Antibody variants against a DUF4439 domain-containing protein

Target, a DUF4439 domain-containing protein from an Actinomycetes bacterium: MSVIDDLQSALAGEHAAVYGYGVIGGRLSGSKKAQALAGLNEHRSTRDQLSRLIVSRGAEPVPAEPSYVVDVSTGKQSQLVSTAINIEDRLCVRYANLVLNTDQGARTLAIAQLQGCAVRSALWSKTAQAFPGLVEATPQP

Starting antibody Fv, with heavy and light chains each numbered sequentially: VH: EVTLKESGPALVKPTQTLTLTCTFSGFSLSTEGLAVGWIRQPPGKALEWLANIYWEDGKFYNPSLKNRLTISKDTSKNQVVLTMTNMDPVDTATYYCARVDDQTFDVWGQGTMVTVSS VL: DIQMTQSPSSLSASVGDRVTITCLASEDIDKDLAWYQQKPGKAPKLLIYATDGLESGVPSRFSGSGSGTDYTLTISSLQPEDFATYYCQQYYDLPWTFGGGTKVEIK

In silico complex, binder last:
Amino acid sequence: MSVIDDLQSALAGEHAAVYGYGVIGGRLSGSKKAQALAGLNEHRSTRDQLSRLIVSRGAEPVPAEPSYVVDVSTGKQSQLVSTAINIEDRLCVRYANLVLNTDQGARTLAIAQLQGCAVRSALWSKTAQAFPGLVEATPQP
Amino acid sequence: EVTLKESGPALVKPTQTLTLTCTFSGFSLSTEGLAVGWIRQPPGKALEWLANIYWEDGKFYNPSLKNRLTISKDTSKNQVVLTMTNMDPVDTATYYCARVDDQTFDVWGQGTMVTVSS
Amino acid sequence: DIQMTQSPSSLSASVGDRVTITCLASEDIDKDLAWYQQKPGKAPKLLIYATDGLESGVPSRFSGSGSGTDYTLTISSLQPEDFATYYCQQYYDLPWTFGGGTKVEIK
């Protein structure tokens, strides 16, 4: 019962991530777009794995919503990157909770995905730091 | 082959609302990552970005004009519509629609000249 | 808003000359820069994306370079059909902005 609830929570998060990465990636260019597309493909794969686990435990996977709120209000590159970081950080929390579950299949997936989300969050954070490479510049008077 | 074409009035009076239609073929605005944008060019002057509409219906406007612009799409007709309220003679320009792919305007319509005068 | 300053505003050159056009951004745009060619009475045409990416069908005599705030379009051997006005555009942040243009005249 609680393992199915935790798997469904992770799946709902992955549906939101797939939608969010589509929105973000469509507004990025160059290497940042390539990074978003890679993340999108990984989240699609994880979504499908979660669906299979839920079905194998005798439940029906929660469907994706038609749309989600994605914070792209300014359209700025720094906001798009920050939104991607927030997506990954929220998923890290969900997978960290799932790791505490006793179901061995769910734990195995959760450990892999916790690492994946943490790595993607860190890579996006390095991308954000590259933008403010002069973040330590002296404030103007 | 990807093509876009602007249509609308050649002449509008000051204060009137301009409605321009972009009709395109060779791609669908339901394709992830694509957008259609509007750009204008006053005679002898530089290009100015006006608005974009993305495949998931995300809309972005030049802040200097955002209270005057509305952009919409009809993907079943392969059309994008721009309206601009309270036209003024300074808005006289050639108006272009263009496809946005990878955040650049990779294919342009031929443009339509809009003159604003009494 | 990010301001784009092109120089020169116009130039005159002979067929076969190497032509260089400069675009200066008011802040770092991380190579999110495109170049367009516009011939009289025609719509702009994309030449270069991402600073140095050559758009399909564009002759190899066109090249782009730069980083940070300083960007350059080069035509290695000017041809008669290159008579046009050239525009740079940043797409790093909204609003997207264009340079003032450089008119290239062939002698």
């Amino acid at each position: 019962m609680s393992v199915i609830d935790d798997l469904q929570s992770a799946l709902a998060g992955e549906h939101a991530a797939v939608y969010g990465y589509g929105v973000i990636g469509g507004r990025l260019s160059g290497s940042k777009k390539a990074q978003a597309l890679a993340g999108l493909n990984e989240h699609r794969s994880t979504r499908d794995q979660l669906s299979r686990l839920i079905v194998s435990r005798g439940a029906e996977p929660v469907p994706a919503e038609p749309s989600y709120v994605v914070d792209v209000s300014t359209g700025k590159q720094s906001q798009l990157v920050s939104t991607a970081i927030n997506i990954e950080d929220r998923l890290c929390v969900r997978y960290a909770n799932l790791v505490l579950n006793t179901d061995q299949g769910a734990r195995t997936l959760a450990i892999a995905q916790l690492q994946g989300c943490a790595v993607r969050s860190a890579l996006w954070s390095k991308t954000a730091q590259a933008f403010p490479g002069l973040v330590e510049a002296t404030p103007q008077p | 082959e990807v093509t876009l074409k602007e249509s609308g009035p050649a002449l509008v009076k000051p204060t009137q609302t301009l409605t321009l239609t972009c009709t395109f073929s060779g791609f669908s605005l339901s394709t992830e990552g694509l957008a259609v944008g509007w750009i204008r060019q006053p005679p002898g002057k530089a290009l100015e970005w006006l608005a974009n509409i993305y495949w998931e219906d995300g809309k972005f406007y030049n802040p200097s004009l955002k209270n005057r612009l509305t952009i919409s799409k009809d993907t079943s007709k392969n059309q994008v519509v721009l309206t601009m309220t309270n036209m003024d003679p300074v808005d006289t320009a050639t108006y272009y629609c263009a496809r946005v792919d990878d955040q650049t305007f990779d294919v342009w319509g031929q443009g339509t000249m809009v003159t604003v005068s009494s | 808003d990010i301001q784009m300053t092109q120089s020169p505003s116009s130039l005159s050159a002979s067929v076969g000359d190497r032509v260089t056009i400069t675009c200066l951004a008011s802040e770092d745009i991380d190579k999110d820069l495109a170049w367009y060619q516009q011939k009289p009475g025609k719509a702009p045409k994309l030449l270069i994306y991402a600073t140095d990416g050559l758009e399909s069908g564009v002759p190899s005599r066109f090249s782009g370079s730069g980083s940070g705030t300083d960007y350059t379009l080069t035509i290695s051997s000017l041809q008669p059909e290159d008579f046009a006005t050239y525009y740079c555009q940043q797409y790093y942040d909204l609003p997207w902005t264009f340079g003032g243009g450089t008119k290239v005249e062939i002698k």

Nothing here was measured; every structure and every effect on binding is a computed prediction.

1. Heavy Trp55→Met/Asp102→Ala greatly weakened predicted binding to the target. In the starting design, heavy Trp55 in CDR-H2 lay against target Gly22, while heavy Asp102 in CDR-H3 touched target Ser29 and formed a salt bridge with target Lys33. The variant could not be placed reliably on the target. Since a ring and a charge were removed together, their costs could not be separated. The starting design remained the incumbent, the best so far.

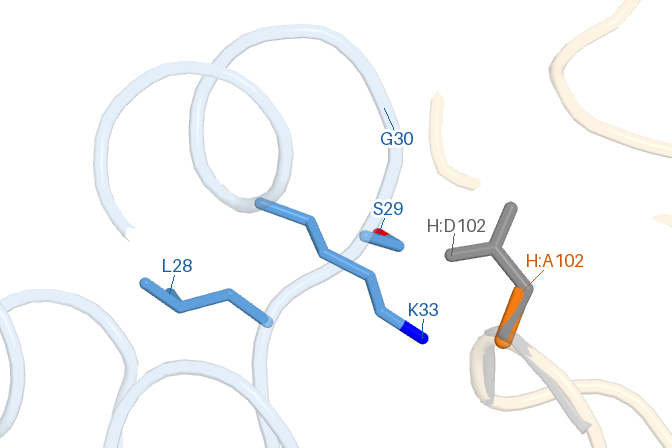
Heavy Asp102→Ala, with the old side chain in gray, the new one in orange, and target Leu28, Ser29, Gly30 and Lys33 in blue. The close-ups each come from a single predicted structure, whose polar contacts are dashed; the text follows the consensus of the predictions, so the two can differ.

2. Heavy Trp55→Ser made the antibody a far worse binder in the prediction. The indole had covered target Gly22, and without it no dependable binding arrangement emerged. A glycine in a helix leaves backbone exposed for a broad, flat ring to lie on, and serine was probably too small to cover that surface.

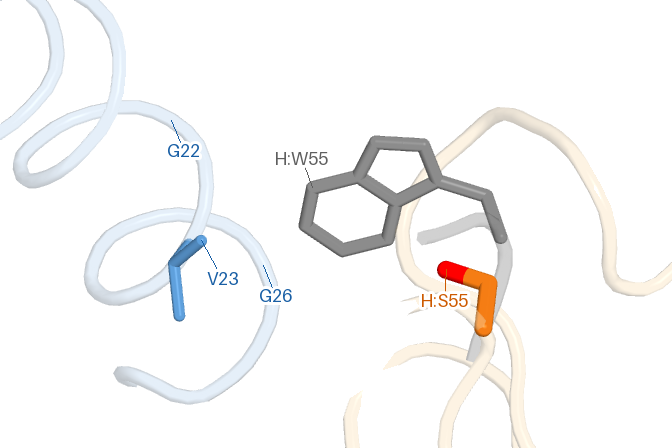
Heavy Trp55→Ser beside target Gly22, Val23 and Gly26.

3. Under heavy Tyr54→Trp/Gln103→Ala, predicted affinity went up. Heavy Tyr54 had rested on target Arg27, and the larger tryptophan reached target Gly26 as well. Heavy Ala103 still touched target Arg27 and Leu28, but gave up the glutamine's contact with target Ser29 and its hydrogen bond to the backbone of target Gly26. Nearby, light Tyr91 gained a hydrogen bond to target Ser29, while heavy Phe60 and Asp102 lost some packing. Neither mutation could be credited alone, and both were carried forward in the new incumbent.

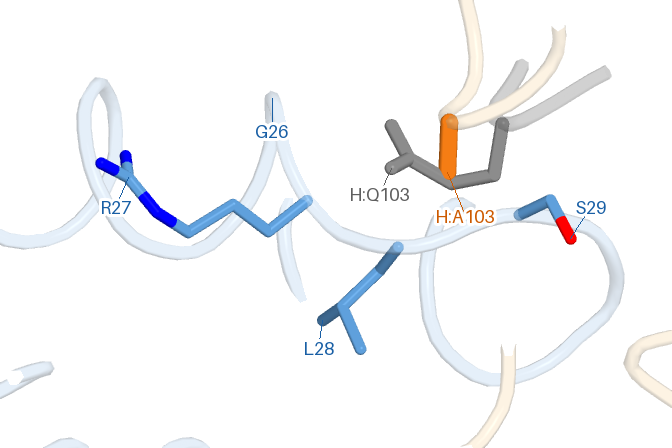
Heavy Gln103→Ala with target Gly26, Arg27, Leu28 and Ser29.

4. Heavy Trp54→Gln sharply weakened computed binding. The tryptophan had spanned target Gly26 and Arg27 at the end of a helix, whereas the glutamine variant had no well-defined position on the target. Aromatic rings pack well against both exposed backbone and arginine side chains, and a flexible amide was likely a poor substitute.

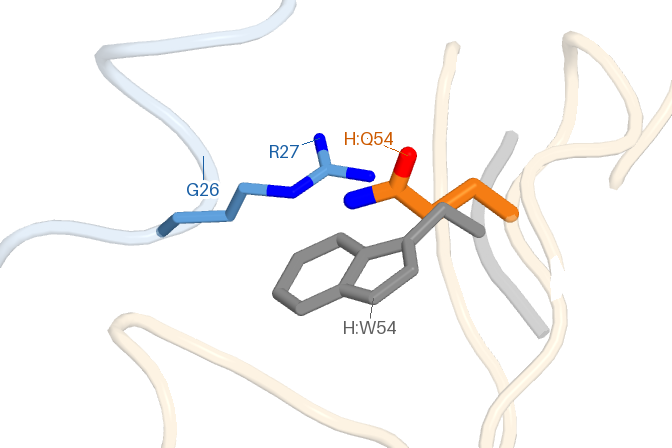
Heavy Trp54→Gln next to target Gly26 and Arg27.

5. Light Ala50→Val/Asp93→Leu was predicted to make the antibody bind far worse. Light Ala50 in CDR-L2 had only grazed target Ser29 and Gly30. Light Asp93 in CDR-L3 had lain against target Lys76 and hydrogen-bonded to the backbone of target Gln77. The new complex was too uncertain to interpret. A leucine side chain cannot make that hydrogen bond, and valine may have crowded the neighboring target loop, so either could have been responsible.

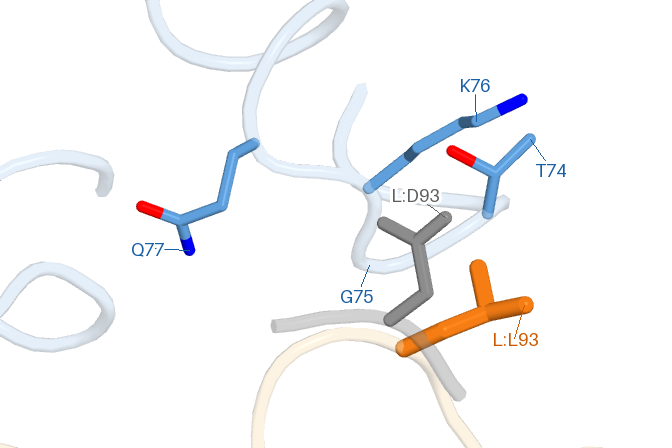
Light Asp93→Leu alongside target Thr74, Gly75, Lys76 and Gln77.

6. With heavy Asp102→Leu/light Asp93→Thr, expected affinity fell steeply. Each aspartate had sat by a target lysine, the heavy one paired with Lys33 and the light one against Lys76. The model found no trustworthy placement for the variant. Removing two negative charges from opposite a positively charged surface was a plausible cause, although the share of each was unknown.

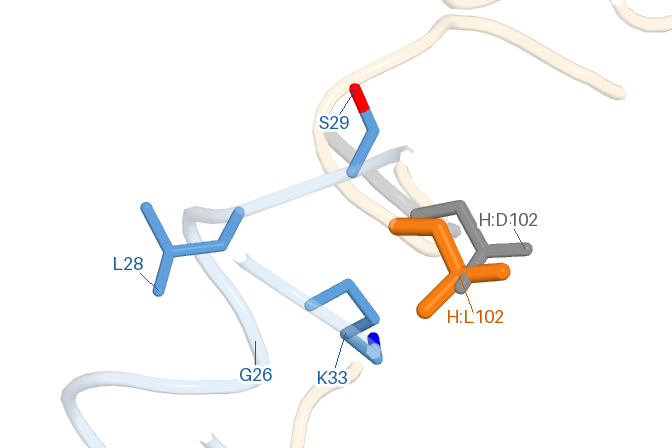
Heavy Asp102→Leu among target Gly26, Leu28, Ser29 and Lys33.

7. Heavy Trp54→Tyr/light Leu94→Ser left predicted binding about unchanged. The tyrosine kept the contact with target Arg27 but not with target Gly26. Light Ser94, like the leucine, touched target Gly75 and shared a backbone-to-backbone hydrogen bond with it, a bond that needs no particular side chain. Unless opposing effects cancelled, both mutations were tolerated. The incumbent was retained.

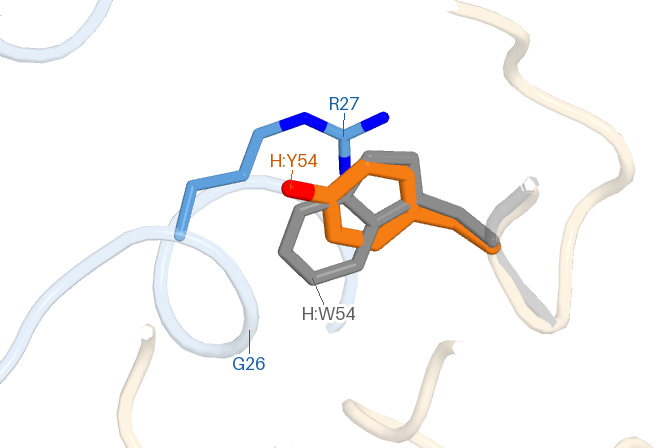
Heavy Trp54→Tyr with target Gly26 and Arg27.

8. Heavy Trp54→Phe/Asp102→Arg made the modelled antibody bind worse. The phenylalanine touched target Arg27 but no longer target Gly26. The arginine lay against target Ser29 and Lys33, with a backbone hydrogen bond to that serine, but the salt bridge was gone. Packing was also lost between heavy Ala103 and target Leu28, and between light Tyr91 and target Ser29. Placing a positive charge beside a lysine probably hurt, though the smaller ring may have contributed.

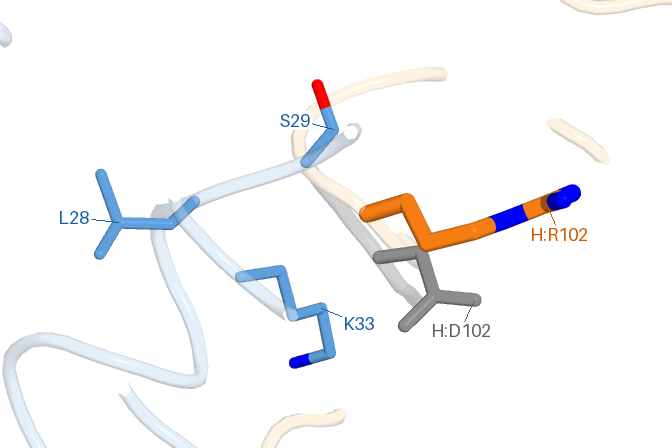
Heavy Asp102→Arg near target Leu28, Ser29 and Lys33.

9. Under heavy Ala103→Phe, computed affinity dropped a long way. The alanine had fitted against target Arg27 and Leu28, and with phenylalanine the antibody no longer docked convincingly. Flexible glutamine had been accommodated here in the starting design, so the likely trouble was the rigid bulk of the ring.

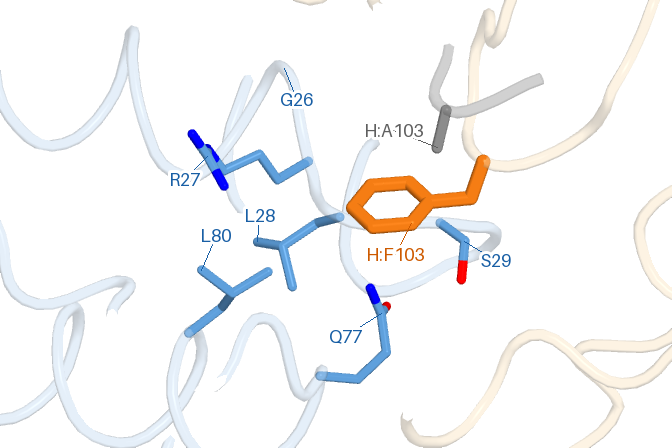
Heavy Ala103→Phe with target Gly26 through Ser29, Gln77 and Leu80.

10. Heavy Gly33→Met strengthened predicted binding. This CDR-H1 glycine had scarcely reached target Gly22 and Gly26, whereas methionine settled against target Gly22, presumably filling spare room over the helix. Elsewhere, heavy Asp101 gained a salt bridge to target Lys33, and light Tyr92 met target Lys76. Heavy Glu32 lost its salt bridge to target Arg44, and heavy Ala103 eased away from target Arg27 and Leu28. The gain belonged to this one mutation, perhaps partly through those shifts, and the variant became the incumbent.

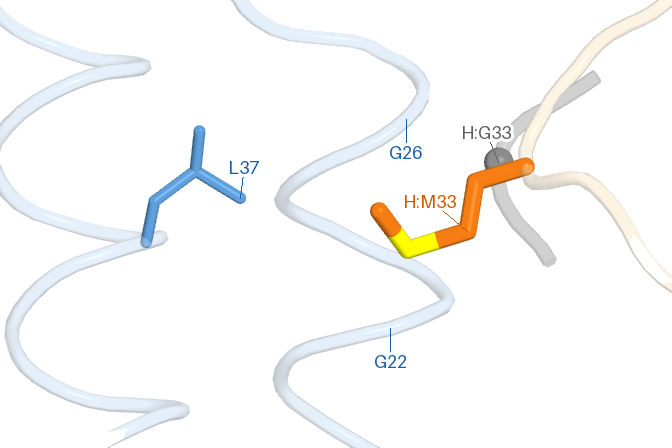
Heavy Gly33→Met beside target Gly22, Gly26 and Leu37.

11. Heavy Trp54→Asp gave a far poorer predicted binder. The ring over target Gly26 and Arg27 was removed, and no reliable complex resulted. Although an aspartate might seem a natural partner for arginine, this step and step 4 together suggested that the position needed an aromatic face more than a polar or charged group.

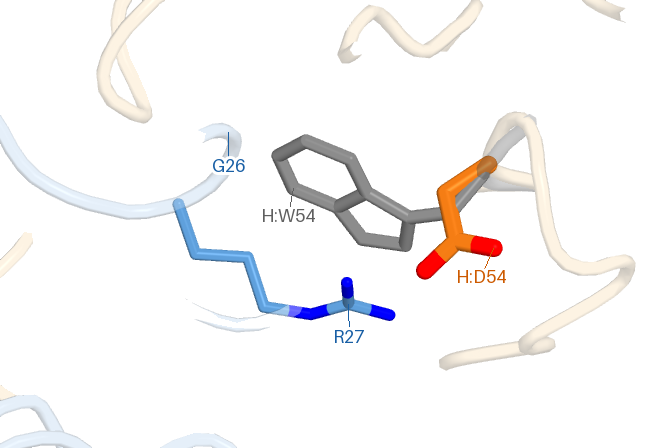
Heavy Trp54→Asp near target Gly26 and Arg27.

12. With light Asp32→Ile, modelled affinity went down. The CDR-L1 aspartate had formed a salt bridge with target Lys32 and touched target Gln77; isoleucine kept only the latter contact. Light Asp93 gained a salt bridge to target Lys76, heavy Phe60 reached target Ser73, and light Leu94 reached target Thr74. These additions apparently did not offset exchanging a charged partner of the lysine for a hydrocarbon.

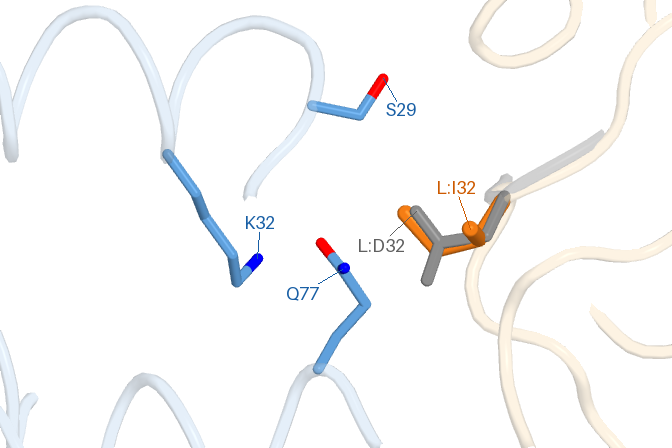
Light Asp32→Ile with target Ser29, Lys32 and Gln77.

13. Heavy Trp54→Tyr/Ala103→Trp severely weakened expected binding. In the incumbent, heavy Trp54 covered target Gly26 and Arg27, while heavy Ala103 only brushed target Arg27 and Leu28. The variant's contacts could not be assigned with confidence. Because tyrosine had seemed tolerated in step 7 and a ring at heavy 103 had been costly in step 9, the new tryptophan was the likelier cause. Sparse contact did not necessarily mean room to grow.

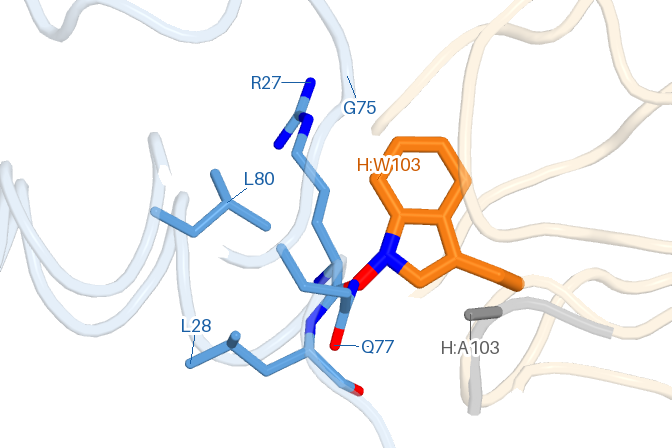
Heavy Ala103→Trp among target Arg27, Leu28, Gly75, Gln77 and Leu80.

14. Heavy Trp55→Lys/Ala103→Asp was computed to make the antibody bind much worse. Heavy Trp55 had by now been covering target Tyr19, Gly22 and Val23, but the lysine found no consistent partner. The antibody sat differently on the target, with heavy Asp103 hydrogen-bonded to the backbone and side chain of target Ser31, in place of the alanine's faint contacts. Judging from step 2, loss of the indole could have been enough to explain the result.

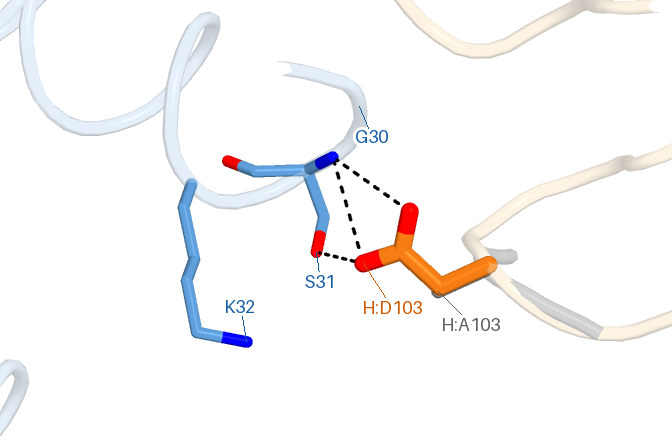
Heavy Ala103→Asp with target Gly30, Ser31 and Lys32.

15. Under heavy Trp54→Tyr/Phe60→Tyr, predicted affinity rose. Heavy Tyr54 kept both target Gly26 and Arg27 in contact. Heavy Phe60 had simply leaned on target Val72 and Gly75; tyrosine stayed against that glycine and hydrogen-bonded to target Arg27 and the backbone of target Val72. Heavy Trp55 and Asp102 gained hydrogen bonds to the target backbone at Gly22 and Gly30, respectively, and light Asp93 formed a salt bridge with target Lys76. The salt bridges of heavy Asp102 and light Asp32 were lost, as was a backbone hydrogen bond between light Tyr92 and target Gln77. The added hydroxyl at heavy 60 offered a reasonable explanation, but was not tested alone. Both mutations passed into the incumbent.

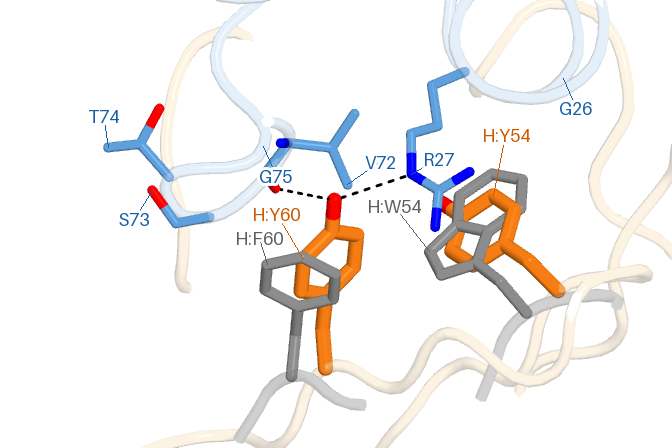
Heavy Trp54→Tyr/Phe60→Tyr with target Gly26, Arg27 and Val72 through Gly75.

16. Heavy Tyr54→Asp/light Tyr92→Glu greatly weakened modelled binding. The heavy tyrosine had lain over target Gly26 and Arg27, whereas the light one made only glancing contact with target Lys76 and Gln77. How the variant would sit on the target was unresolved. Aspartate at heavy 54 had already been very damaging by itself in step 11, so little could be concluded about the glutamate.

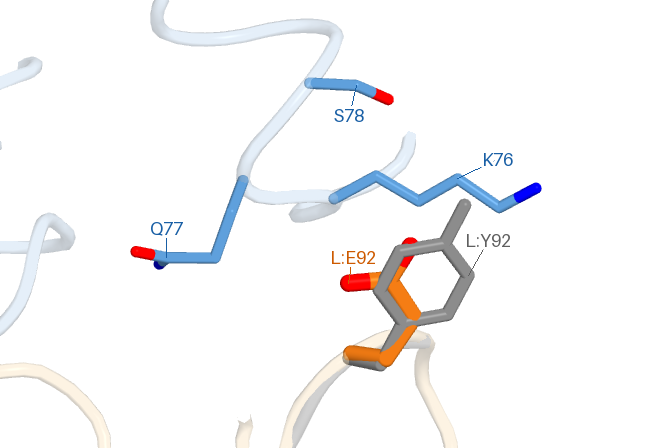
Light Tyr92→Glu beside target Lys76, Gln77 and Ser78.

17. Heavy Asp102→Pro made the antibody a far weaker binder in the prediction. The aspartate had touched target Ser29 and hydrogen-bonded to the backbone of target Gly30. Proline packed more widely, against target Gly26, Leu28, Ser29 and Lys33, but lacked that bond. The missing polar group, or a constraint on the shape of CDR-H3, may have outweighed the extra packing.

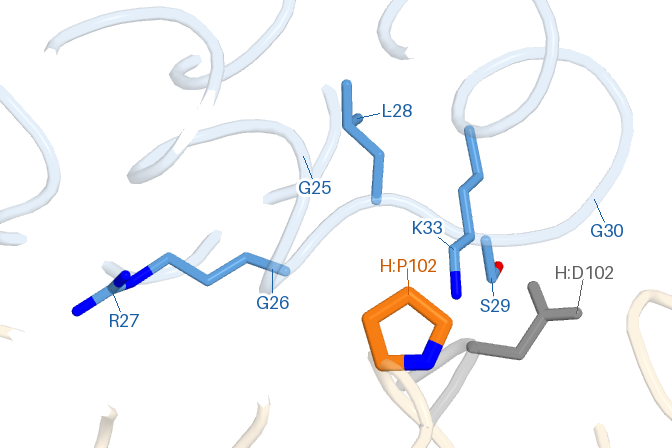
Heavy Asp102→Pro with target Gly25 through Gly30 and Lys33.

The best design overall was the incumbent from step 15, which was predicted to bind far better than the start and had a confidently modelled interface. It carried heavy Gly33→Met/Phe60→Tyr/Gln103→Ala, with heavy 54 back at tyrosine and the light chain unchanged.

Final design: VH: EVTLKESGPALVKPTQTLTLTCTFSGFSLSTEMLAVGWIRQPPGKALEWLANIYWEDGKYYNPSLKNRLTISKDTSKNQVVLTMTNMDPVDTATYYCARVDDATFDVWGQGTMVTVSS VL: DIQMTQSPSSLSASVGDRVTITCLASEDIDKDLAWYQQKPGKAPKLLIYATDGLESGVPSRFSGSGSGTDYTLTISSLQPEDFATYYCQQYYDLPWTFGGGTKVEIK

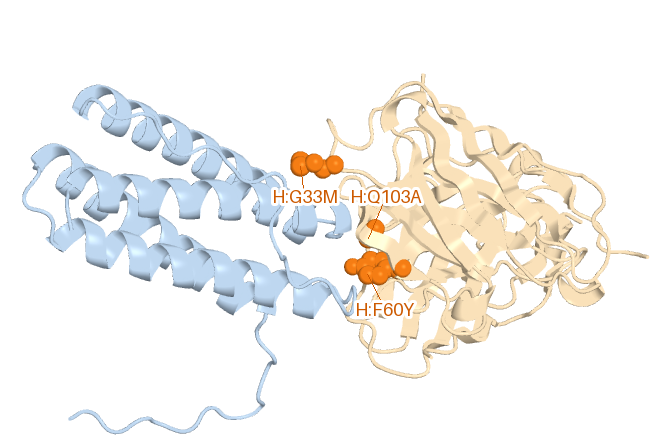
The whole final complex, with the target in pale blue, the antibody in pale orange, and side chains that differ from the start as orange spheres.

Against this target, the predictions favored an aromatic CDR-H2 laid over the helix bearing target Gly22, Gly26 and Arg27. That meant tryptophan at heavy 55 and either tyrosine or tryptophan at heavy 54. Methionine at heavy 33 extended the packing, touching target Gly22 and Leu40 in the final model. Tyrosine at heavy 60, bonded to target Arg27 and Val72, and a small alanine at heavy 103 were also favored, though each arrived as one of a pair of mutations.

Around this core, the predictions favored keeping acidic side chains opposite the target's basic ones. The final salt bridges joined heavy Glu56 to target Arg27, heavy Asp101 to target Lys33, light Asp30 to target Lys32, and light Asp93 to target Lys76. The first three of these antibody residues were never varied, and the last only alongside other mutations. Single mutations supported keeping light Asp32 and heavy Asp102, the latter sharing target Ser29 with light Tyr91.

The predictions disfavored non-aromatic residues at heavy 54 or 55, bulky rings at heavy 103, proline at heavy 102 and isoleucine at light 32. Every other variant that gave up heavy Asp102 or light Asp93 also fared worse, and added negative charge did not make up for a lost ring.